Antibody substitutions at the surface of a PPOX class enzyme

The antibody Fv followed here covered, in its modelled complex, a patch of β-strands bordered by loops and short helices. The patch mixes charged side chains with tyrosine and leucine, and belongs to a PPOX class probable F420-dependent enzyme from Actinomycetes. All structures were predicted, and every effect on binding was judged from those models, not measured.

Target sequence: MPKPPVSEPVAELLAKANPATITTLRKDGTPVSVATWYLWQNGQVLVNMDVSRKRLEHMRRDPRVALTVLDSDGWYRHVSLQGRVARLYTDGDLTDIDRLARHYIGKQYPERSRGRVSALIDIDQWFAWGIDD

Starting heavy (HC) and light (LC) variable domains: VH: DVQLQESGPSLVKPSQTLSLTCSVTGDSITNGYWSWIRKFPGNRLEYMGFVQPSGSANYNPSLKSRISITRDTSKNQYYLDLNSVTTEDTATYYCANDPPNYWGQGTLVTVSA VL: DIVLTQSPATLSVTPGNSVSLSCRASQSVIKSVHWYQQKSHESPRLLIKYASTRESGIPSRFSGSGSGTDFTLSINSVETEDFGMYFCQQGWEDPLTFGGGTKLEIK

Predicted complex (target, then binder):
């Protein structure tokens, strides 16, 4: 699998509001995949989650993650990302979840009272299908 | 090549606001995370906070309501305001990208009557 | 906050000898520990990122190791230019924190 940076066509695809999954690892190494919003920024992936989510527990113990990103215009174009959580920080003003919500649904995130955490994910390897190669 | 340069007063009186500017060249401040870090006499480093790509900031809880980090994207600058300073805020103040691998030169700010 | 404890506070060494500097975290930071050198009147210089990855341009006599809570910066065959302060920093969870530093000085 190629190393960073991703190719220009792949970066353009990742910049769209695509369906995606994120895979994290339980303590015993069992992979768990869930749907997620993401932002592609500065060669990194930003994800955001409620403080109560199991995937946050997983990330705090084991930073390894994988994402599958499916082109919103047709899922036969897709990107596989292998990476690691580089940093966790509180989204206290909800500005990160609002960036995600505006990107995906065109308006700020409706739930305002629950705590949220942002994870910055560095990419280690990537693979694309149906894009430029 | 990212370069950062601090500017502002070197002397501030107790109870006033310490205000510093970081000028960034070689990259847009909208493309990343940008921080303020200070070094006290005695070589203790303290991470003060950062501004996100959104323009919102995260602060070290120890500085809580006294700190503000803001930016002006048209000037490619970001700012530190630290309110109600005391002599214990005397330190060398650095701006840096985040995680910090490019640092400004640092500016010594003395808080004294 | 994640507390980083560096030891020893001061390390005296004759140039040519090797040394190890310790950094211990109050909780696991996985491998998210970075090492900085700071000489008098200079800005901190990143040496090692993510416990063991040498930053570009850093001499090979610097190396890092560790995971979880215990981290080590090693300097093989110390040179006179290496004297100064060394800080570890955790980049895992906010607020980011630094260790108290180790002063490396000539014996």
């Amino acid at each position: 699998m190629p190393k960073p940076p991703v190719s220009e066509p792949v970066a353009e695809l990742l910049a769209k509001a695509n369906p995606a999954t994120i895979t994290t690892l339980r303590k015993d190494g069992t992979p768990v995949s869930v749907a997620t919003w993401y932002l592609w920024q500065n060669g990194q992936v930003l994800v955001n989650m409620d403080v109560s989510r199991k995937r946050l527990e997983h990330m705090r113990r084991d930073p390894r993650v994988a994402l599958t990103v499916l082109d919103s215009d047709g899922w036969y174009r897709h990107v596989s990302l292998q990476g690691r959580v580089a940093r966790l920080y509180t989204d206290g003003d909800l500005t990160d979840i609002d960036r995600l919500a505006r990107h995906y649904i065109g308006k700020q995130y409706p739930e305002r009272s629950r705590g949220r955490v942002s994870a910055l994910i560095d990419i280690d390897q990537w693979f694309a299908w149906g894009i430029d190669d | 090549d990212v370069q950062l340069q601090e500017s502002g007063p070197s002397l501030v009186k107790p109870s006033q606001t310490l205000s510093l500017t970081c000028s960034v060249t070689g990259d847009s401040i909208t493309n990343g995370y940008w921080s303020w870090i200070r070094k006290f006499p005695g070589n203790r480093l303290e991470y003060m906070g950062f501004v996100q790509p959104s323009g919102s900031a995260n602060y070290n809880p120890s500085l809580k309501s006294r700190i503000s980090i803001t930016r002006d994207t048209s000037k490619n600058q970001y700012y530190l305001d630290l309110n109600s300073v005391t002599t214990e805020d005397t330190a060398t103040y650095y701006c840096a990208n985040d995680p910090p691998n490019y640092w400004g030169q640092g500016t010594l700010v003395t808080v004294s009557a | 906050d994640i507390v980083l404890t560096q030891s020893p506070a001061t390390l005296s060494v004759t140039p040519g000898n090797s040394v190890s500097l310790s950094c211990r975290a109050s909780q696991s930071v996985i491998k998210s520990v970075h090492w900085y050198q700071q000489k008098s009147h200079e800005s901190p210089r990143l040496l090692i990122k993510y416990a063991s990855t040498r930053e570009s341009g850093i001499p090979s006599r610097f190396s890092g190791s560790g995971s979880g809570t215990d981290f080590t910066l090693s300097i093989n065959s110390v040179e006179t230019e290496d004297f100064g302060m060394y800080f570890c920093q955790q980049g895992w969870e906010d607020p980011l924190t630094f260790g108290g530093g180790t002063k490396l000085e000539i014996k």

Numbering is sequential along each chain. Antibody residues carry HC or LC, and unprefixed residues belong to the target. At the start, the HC loops lay around Gln41, Tyr89 and Thr95, the LC loops reached Arg60, Pro63 and Leu88, and both chains met at Arg87. Each mutant was made from, and compared with, the current lead, initially this starting design.

1. HC F50Y outperformed the starting design in silico and became the current lead. In CDR-H2, HC Phe50 had rested against Arg87 and Tyr89. The tyrosine only grazed them, and framework residue HC Tyr47 lost its hydrogen bond to Arg87. An added hydroxyl could suit such polar surroundings, but these contacts did not explain the gain.

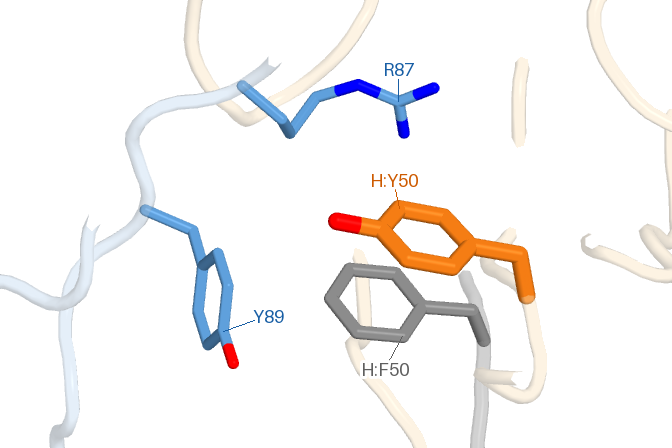
HC F50Y beside target Arg87 and Tyr89, with the old side chain gray, the new one orange and target residues blue. Throughout, dashed lines are the polar contacts of just the one model drawn; the description keeps to bonds found in a majority of the models.

2. LC W92L was strongly disfavored by the calculation. The CDR-L3 tryptophan had lain against Arg60, Val85, Ala86 and Leu88, while its backbone hydrogen-bonded to that of Leu88. The mutant could not be placed reliably on the target. Leucine offers much less surface than an indole ring, so the loss of broad packing was a plausible cause.

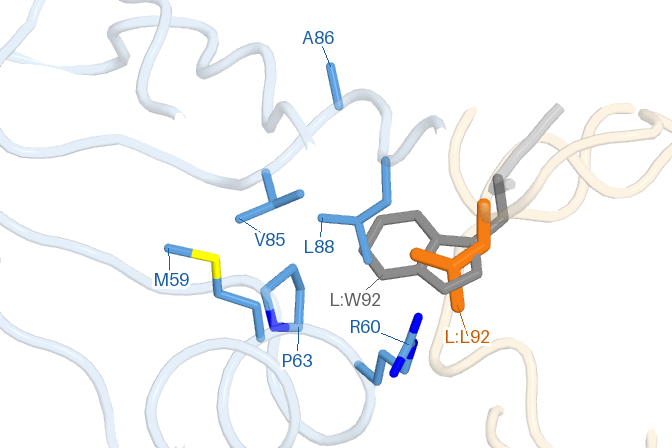
LC W92L with target Met59, Arg60, Pro63, Val85, Ala86 and Leu88.

3. HC Q52K/LC W92L ranked better, and both substitutions were carried forward. HC Gln52 in CDR-H2 had only brushed Tyr89 and Asp96. Lysine lay along Tyr89, formed a salt bridge with Asp93 and hydrogen-bonded to Thr95, using both its hydrocarbon stem and its charged tip. LC Leu92 kept the backbone bond to Leu88 without the tryptophan's packing. Because this mutant differed from the previous one only by the lysine, the recovery could be assigned to it. Nothing showed that the leucine itself helped.

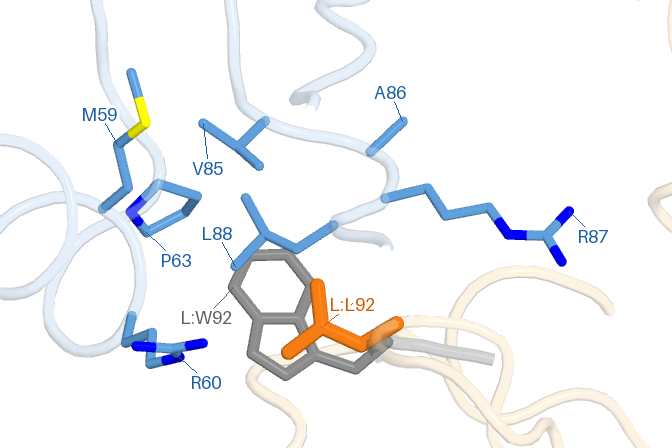
LC W92L with target Met59, Arg60, Pro63 and the stretch from Val85 to Leu88.

4. HC G32N/K52T underperformed by a wide margin in silico. No dependable binding arrangement emerged. HC Gly32 in CDR-H1 had been in faint contact with Asn42, whereas HC Lys52 had engaged Tyr89, Asp93 and Thr95. Short, uncharged threonine could not replace the salt bridge, and asparagine might have crowded the loop, but their effects could not be separated.

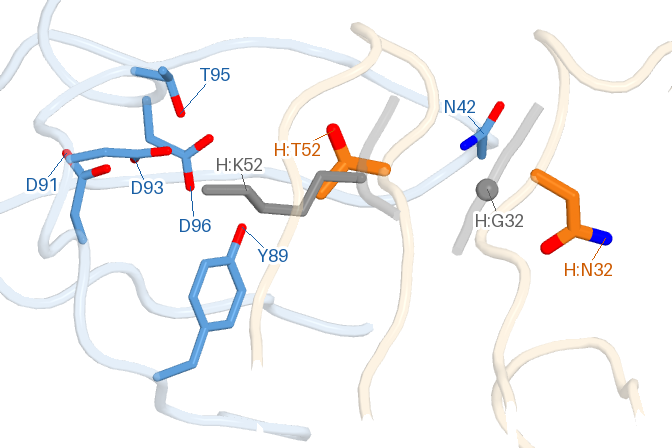
HC G32N/K52T laid onto the earlier design's pose, with target Asn42, Tyr89, Asp91, Asp93, Thr95 and Asp96.

5. HC K52A was expected to be a much weaker binder. Here too the model found no trustworthy pose, so removing the lysine's contacts with Tyr89, Asp93 and Thr95 appeared sufficient to unsettle the complex. With leucine at LC position 92, glutamine, threonine and alanine had now all fared poorly, suggesting a need for length and positive charge near this acidic region.

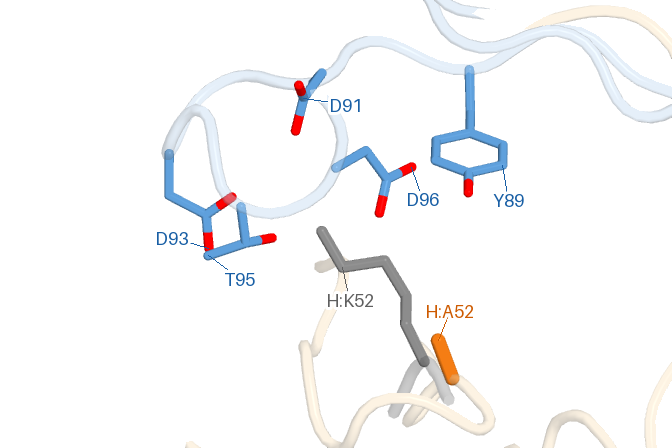
HC K52A laid onto the earlier design's pose, with target Tyr89, Asp91, Asp93, Thr95 and Asp96.

6. LC Y50T ranked about level with the current lead and was not kept. The CDR-L2 tyrosine had skimmed Ala86 and Asp122, and threonine made no lasting contact. Elsewhere, HC Tyr50 gained a hydrogen bond to Arg87. The LC ring apparently contributed little at this edge of the interface.

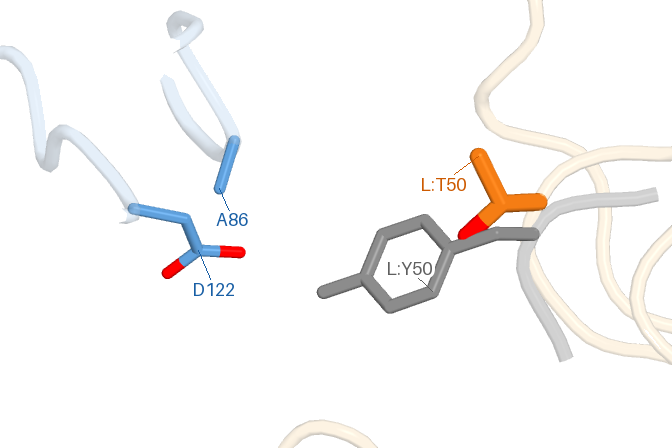
LC Y50T near target Ala86 and Asp122.

7. HC D98Y ranked far worse. The CDR-H3 aspartate had formed a salt bridge with Arg87; tyrosine instead leaned against that arginine and hydrogen-bonded to it. HC Tyr50 also bonded to Arg87, and LC Ile30 gained contact with Arg60 and Arg61, while LC Glu93 left Leu88. The new contacts apparently could not compensate for the lost charge, although the extra bulk might also have mattered.

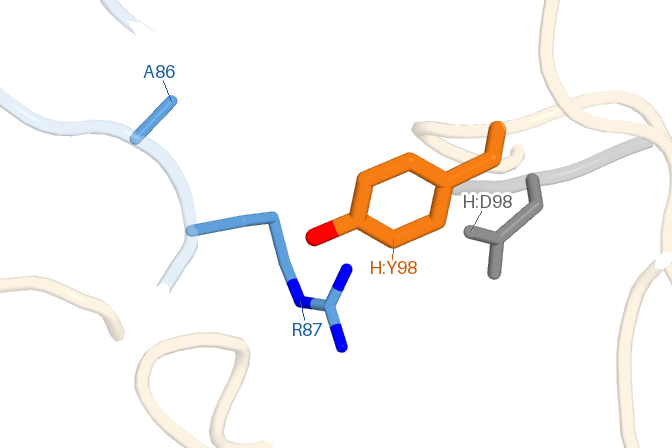
HC D98Y with target Ala86 and Arg87.

8. The calculation heavily disfavored HC D98N. Asparagine replaced the salt bridge to Arg87 with a hydrogen bond. HC Tyr50 traded its packing against that arginine for another hydrogen bond, and the LC Gly91 backbone added one too. Since asparagine is nearly the size of aspartate, this was a cleaner test of charge. Both replacements suggested that Arg87 needed an acidic partner here, however many neutral bonds surrounded it.

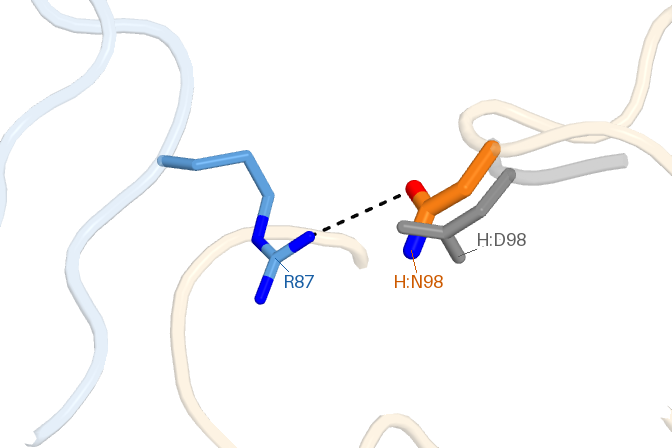
HC D98N beside target Arg87.

9. HC G32A left predicted binding essentially unchanged, and glycine stayed. Both residues had only a marginal contact with Asn42, though LC Tyr50 picked up a hydrogen bond to Asp122 in the mutant. CDR-H1 seemed to have room for a methyl group without benefiting from it.

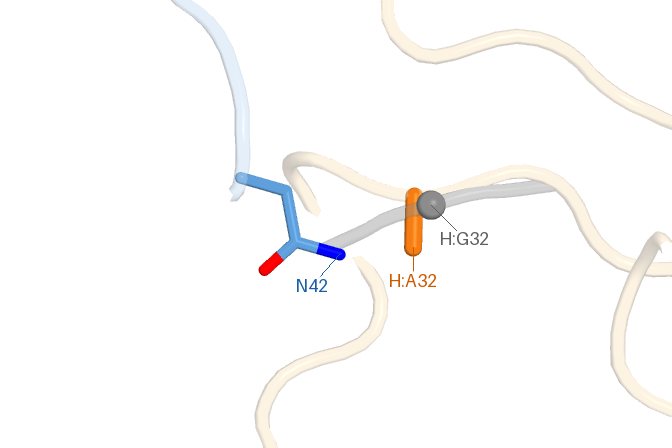
HC G32A near target Asn42.

10. HC P53I was favored by the calculation and became the current lead. The CDR-H2 proline had lightly touched Gln41, Asn42 and Arg99. Isoleucine settled against Gln41, while HC Ser56 lost a hydrogen bond to Thr95. A branched hydrocarbon can cover the nonpolar part of a glutamine, which may explain the gain, though removing proline could also have freed the backbone.

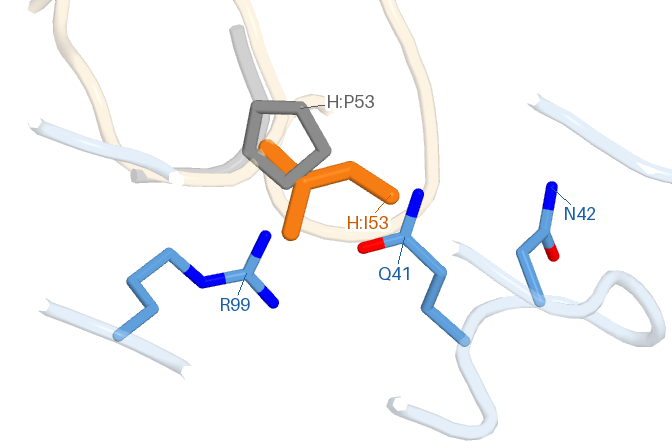
HC P53I with target Gln41, Asn42 and Arg99.

11. HC S56F was predicted to bind far more weakly. The CDR-H2 serine had hydrogen-bonded to Asp93 and sat against Thr95. With phenylalanine, the model gave no convincing placement of the antibody. Either the ring was too large for the space or the hydroxyl was missed.

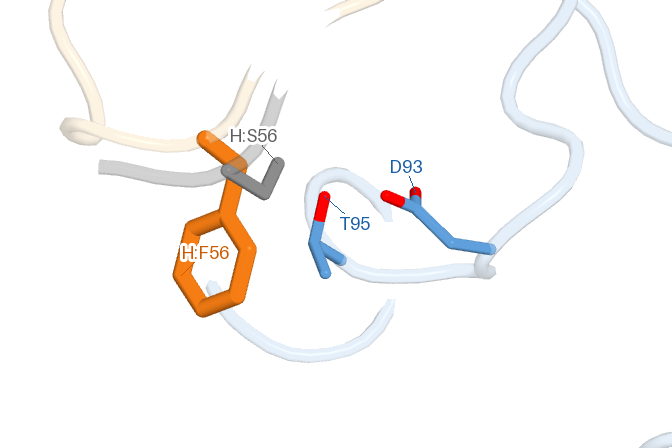
HC S56F beside target Asp93 and Thr95.

12. HC Y33H/Y50F ranked far below the current lead. In CDR-H1, HC Tyr33 had hydrogen-bonded to Gln41 and Tyr89 and nestled against Tyr89 and Leu120. Histidine retained only Leu120 and bonded to Gln44 instead. HC Phe50 touched both Arg87 and Tyr89, where the tyrosine had rested against Arg87 alone. HC Lys52 switched from Asp93 to Asp96, HC Ser56 lost Asp93, HC Tyr47 bonded to Arg87 and HC Ile53 reached Asn42. The pair alone could not show which substitution was responsible.

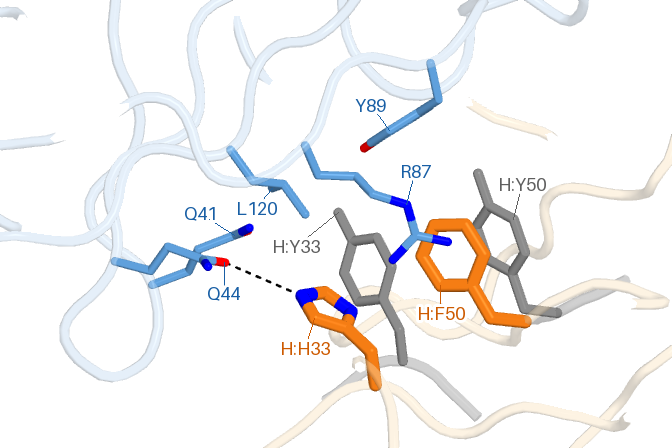
HC Y33H/Y50F with target Gln41, Gln44, Arg87, Tyr89 and Leu120.

13. HC Y50F on its own markedly underperformed in silico. Phenylalanine again added contact with Tyr89, HC Lys52 again moved to Asp96, and HC Ser56 lost its bond to Asp93. HC Pro99 met Arg87 and LC Ile30 met Arg60, while LC Glu93 lost Leu88. This reversal was enough to account for the previous result, leaving the histidine's effect unknown. Tyrosine had now been preferred in two backgrounds, although the current lead showed no hydrogen bond from its hydroxyl to the target, so the reason remained uncertain.

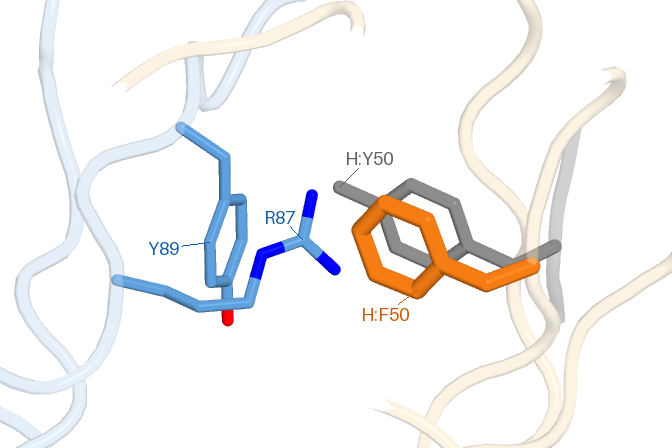
HC Y50F beside target Arg87 and Tyr89.

14. HC S56A was neither favored nor disfavored by the calculation, and serine was retained. Alanine stayed against Thr95 but lost the hydrogen bond to Asp93, and HC Lys52 shifted its salt bridge to Asp96. The hydroxyl therefore seemed dispensable, pointing to bulk as the problem with phenylalanine here. The lysine also appeared able to use either aspartate, so that switch alone was unlikely to explain the HC Y50F penalty.

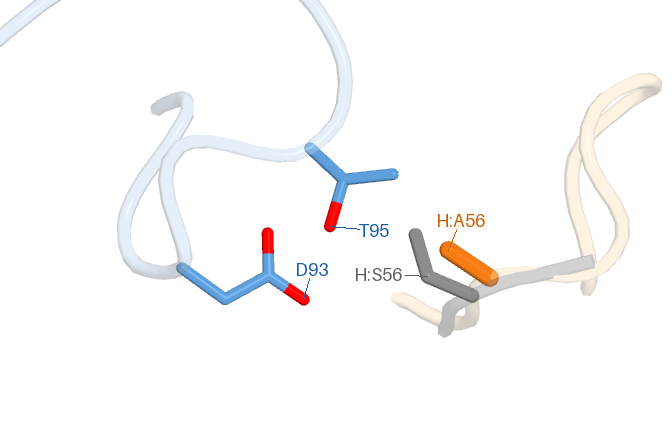
HC S56A beside target Asp93 and Thr95.

The best design overall was mutant 10, carrying HC F50Y/Q52K/P53I and LC W92L. It ranked far better than the starting design, and its interface was predicted with moderate confidence.

Final sequences: VH: DVQLQESGPSLVKPSQTLSLTCSVTGDSITNGYWSWIRKFPGNRLEYMGYVKISGSANYNPSLKSRISITRDTSKNQYYLDLNSVTTEDTATYYCANDPPNYWGQGTLVTVSA VL: DIVLTQSPATLSVTPGNSVSLSCRASQSVIKSVHWYQQKSHESPRLLIKYASTRESGIPSRFSGSGSGTDFTLSINSVETEDFGMYFCQQGLEDPLTFGGGTKLEIK

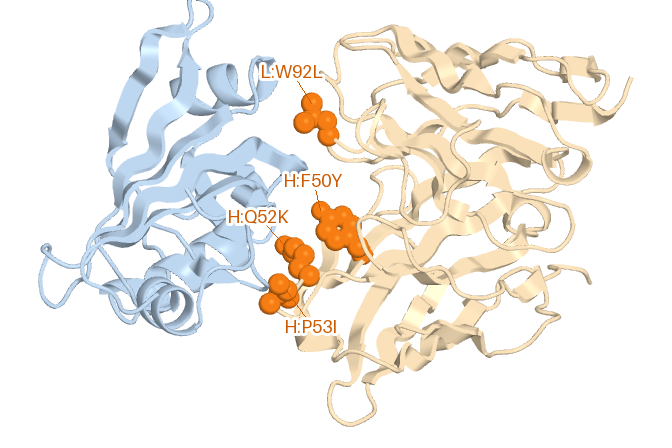
The final complex, with the target pale blue, the antibody pale orange and side chains that differ from the start as orange spheres.

Taken together, the predictions favored a binder that matched the target's charges: an acid at HC position 98 for Arg87, and a long, positive side chain at HC position 52 reaching past Tyr89 to Asp93 or Asp96. They also favored tyrosine over phenylalanine at HC position 50, isoleucine over proline at HC position 53 against Gln41, and a small residue at HC position 56 beside Thr95. HC Tyr33 against Tyr89 and Leu120, and the salt bridges from LC Glu93 to Arg60 and LC Asp94 to Arg87, supported the modelled interface but were never tested singly. LC position 50 and HC position 32 tolerated the single changes tried. The predictions argued against neutralizing HC Asp98, shortening HC Lys52, adding bulk at HC position 56, or giving up LC Trp92 without a compensating contact elsewhere.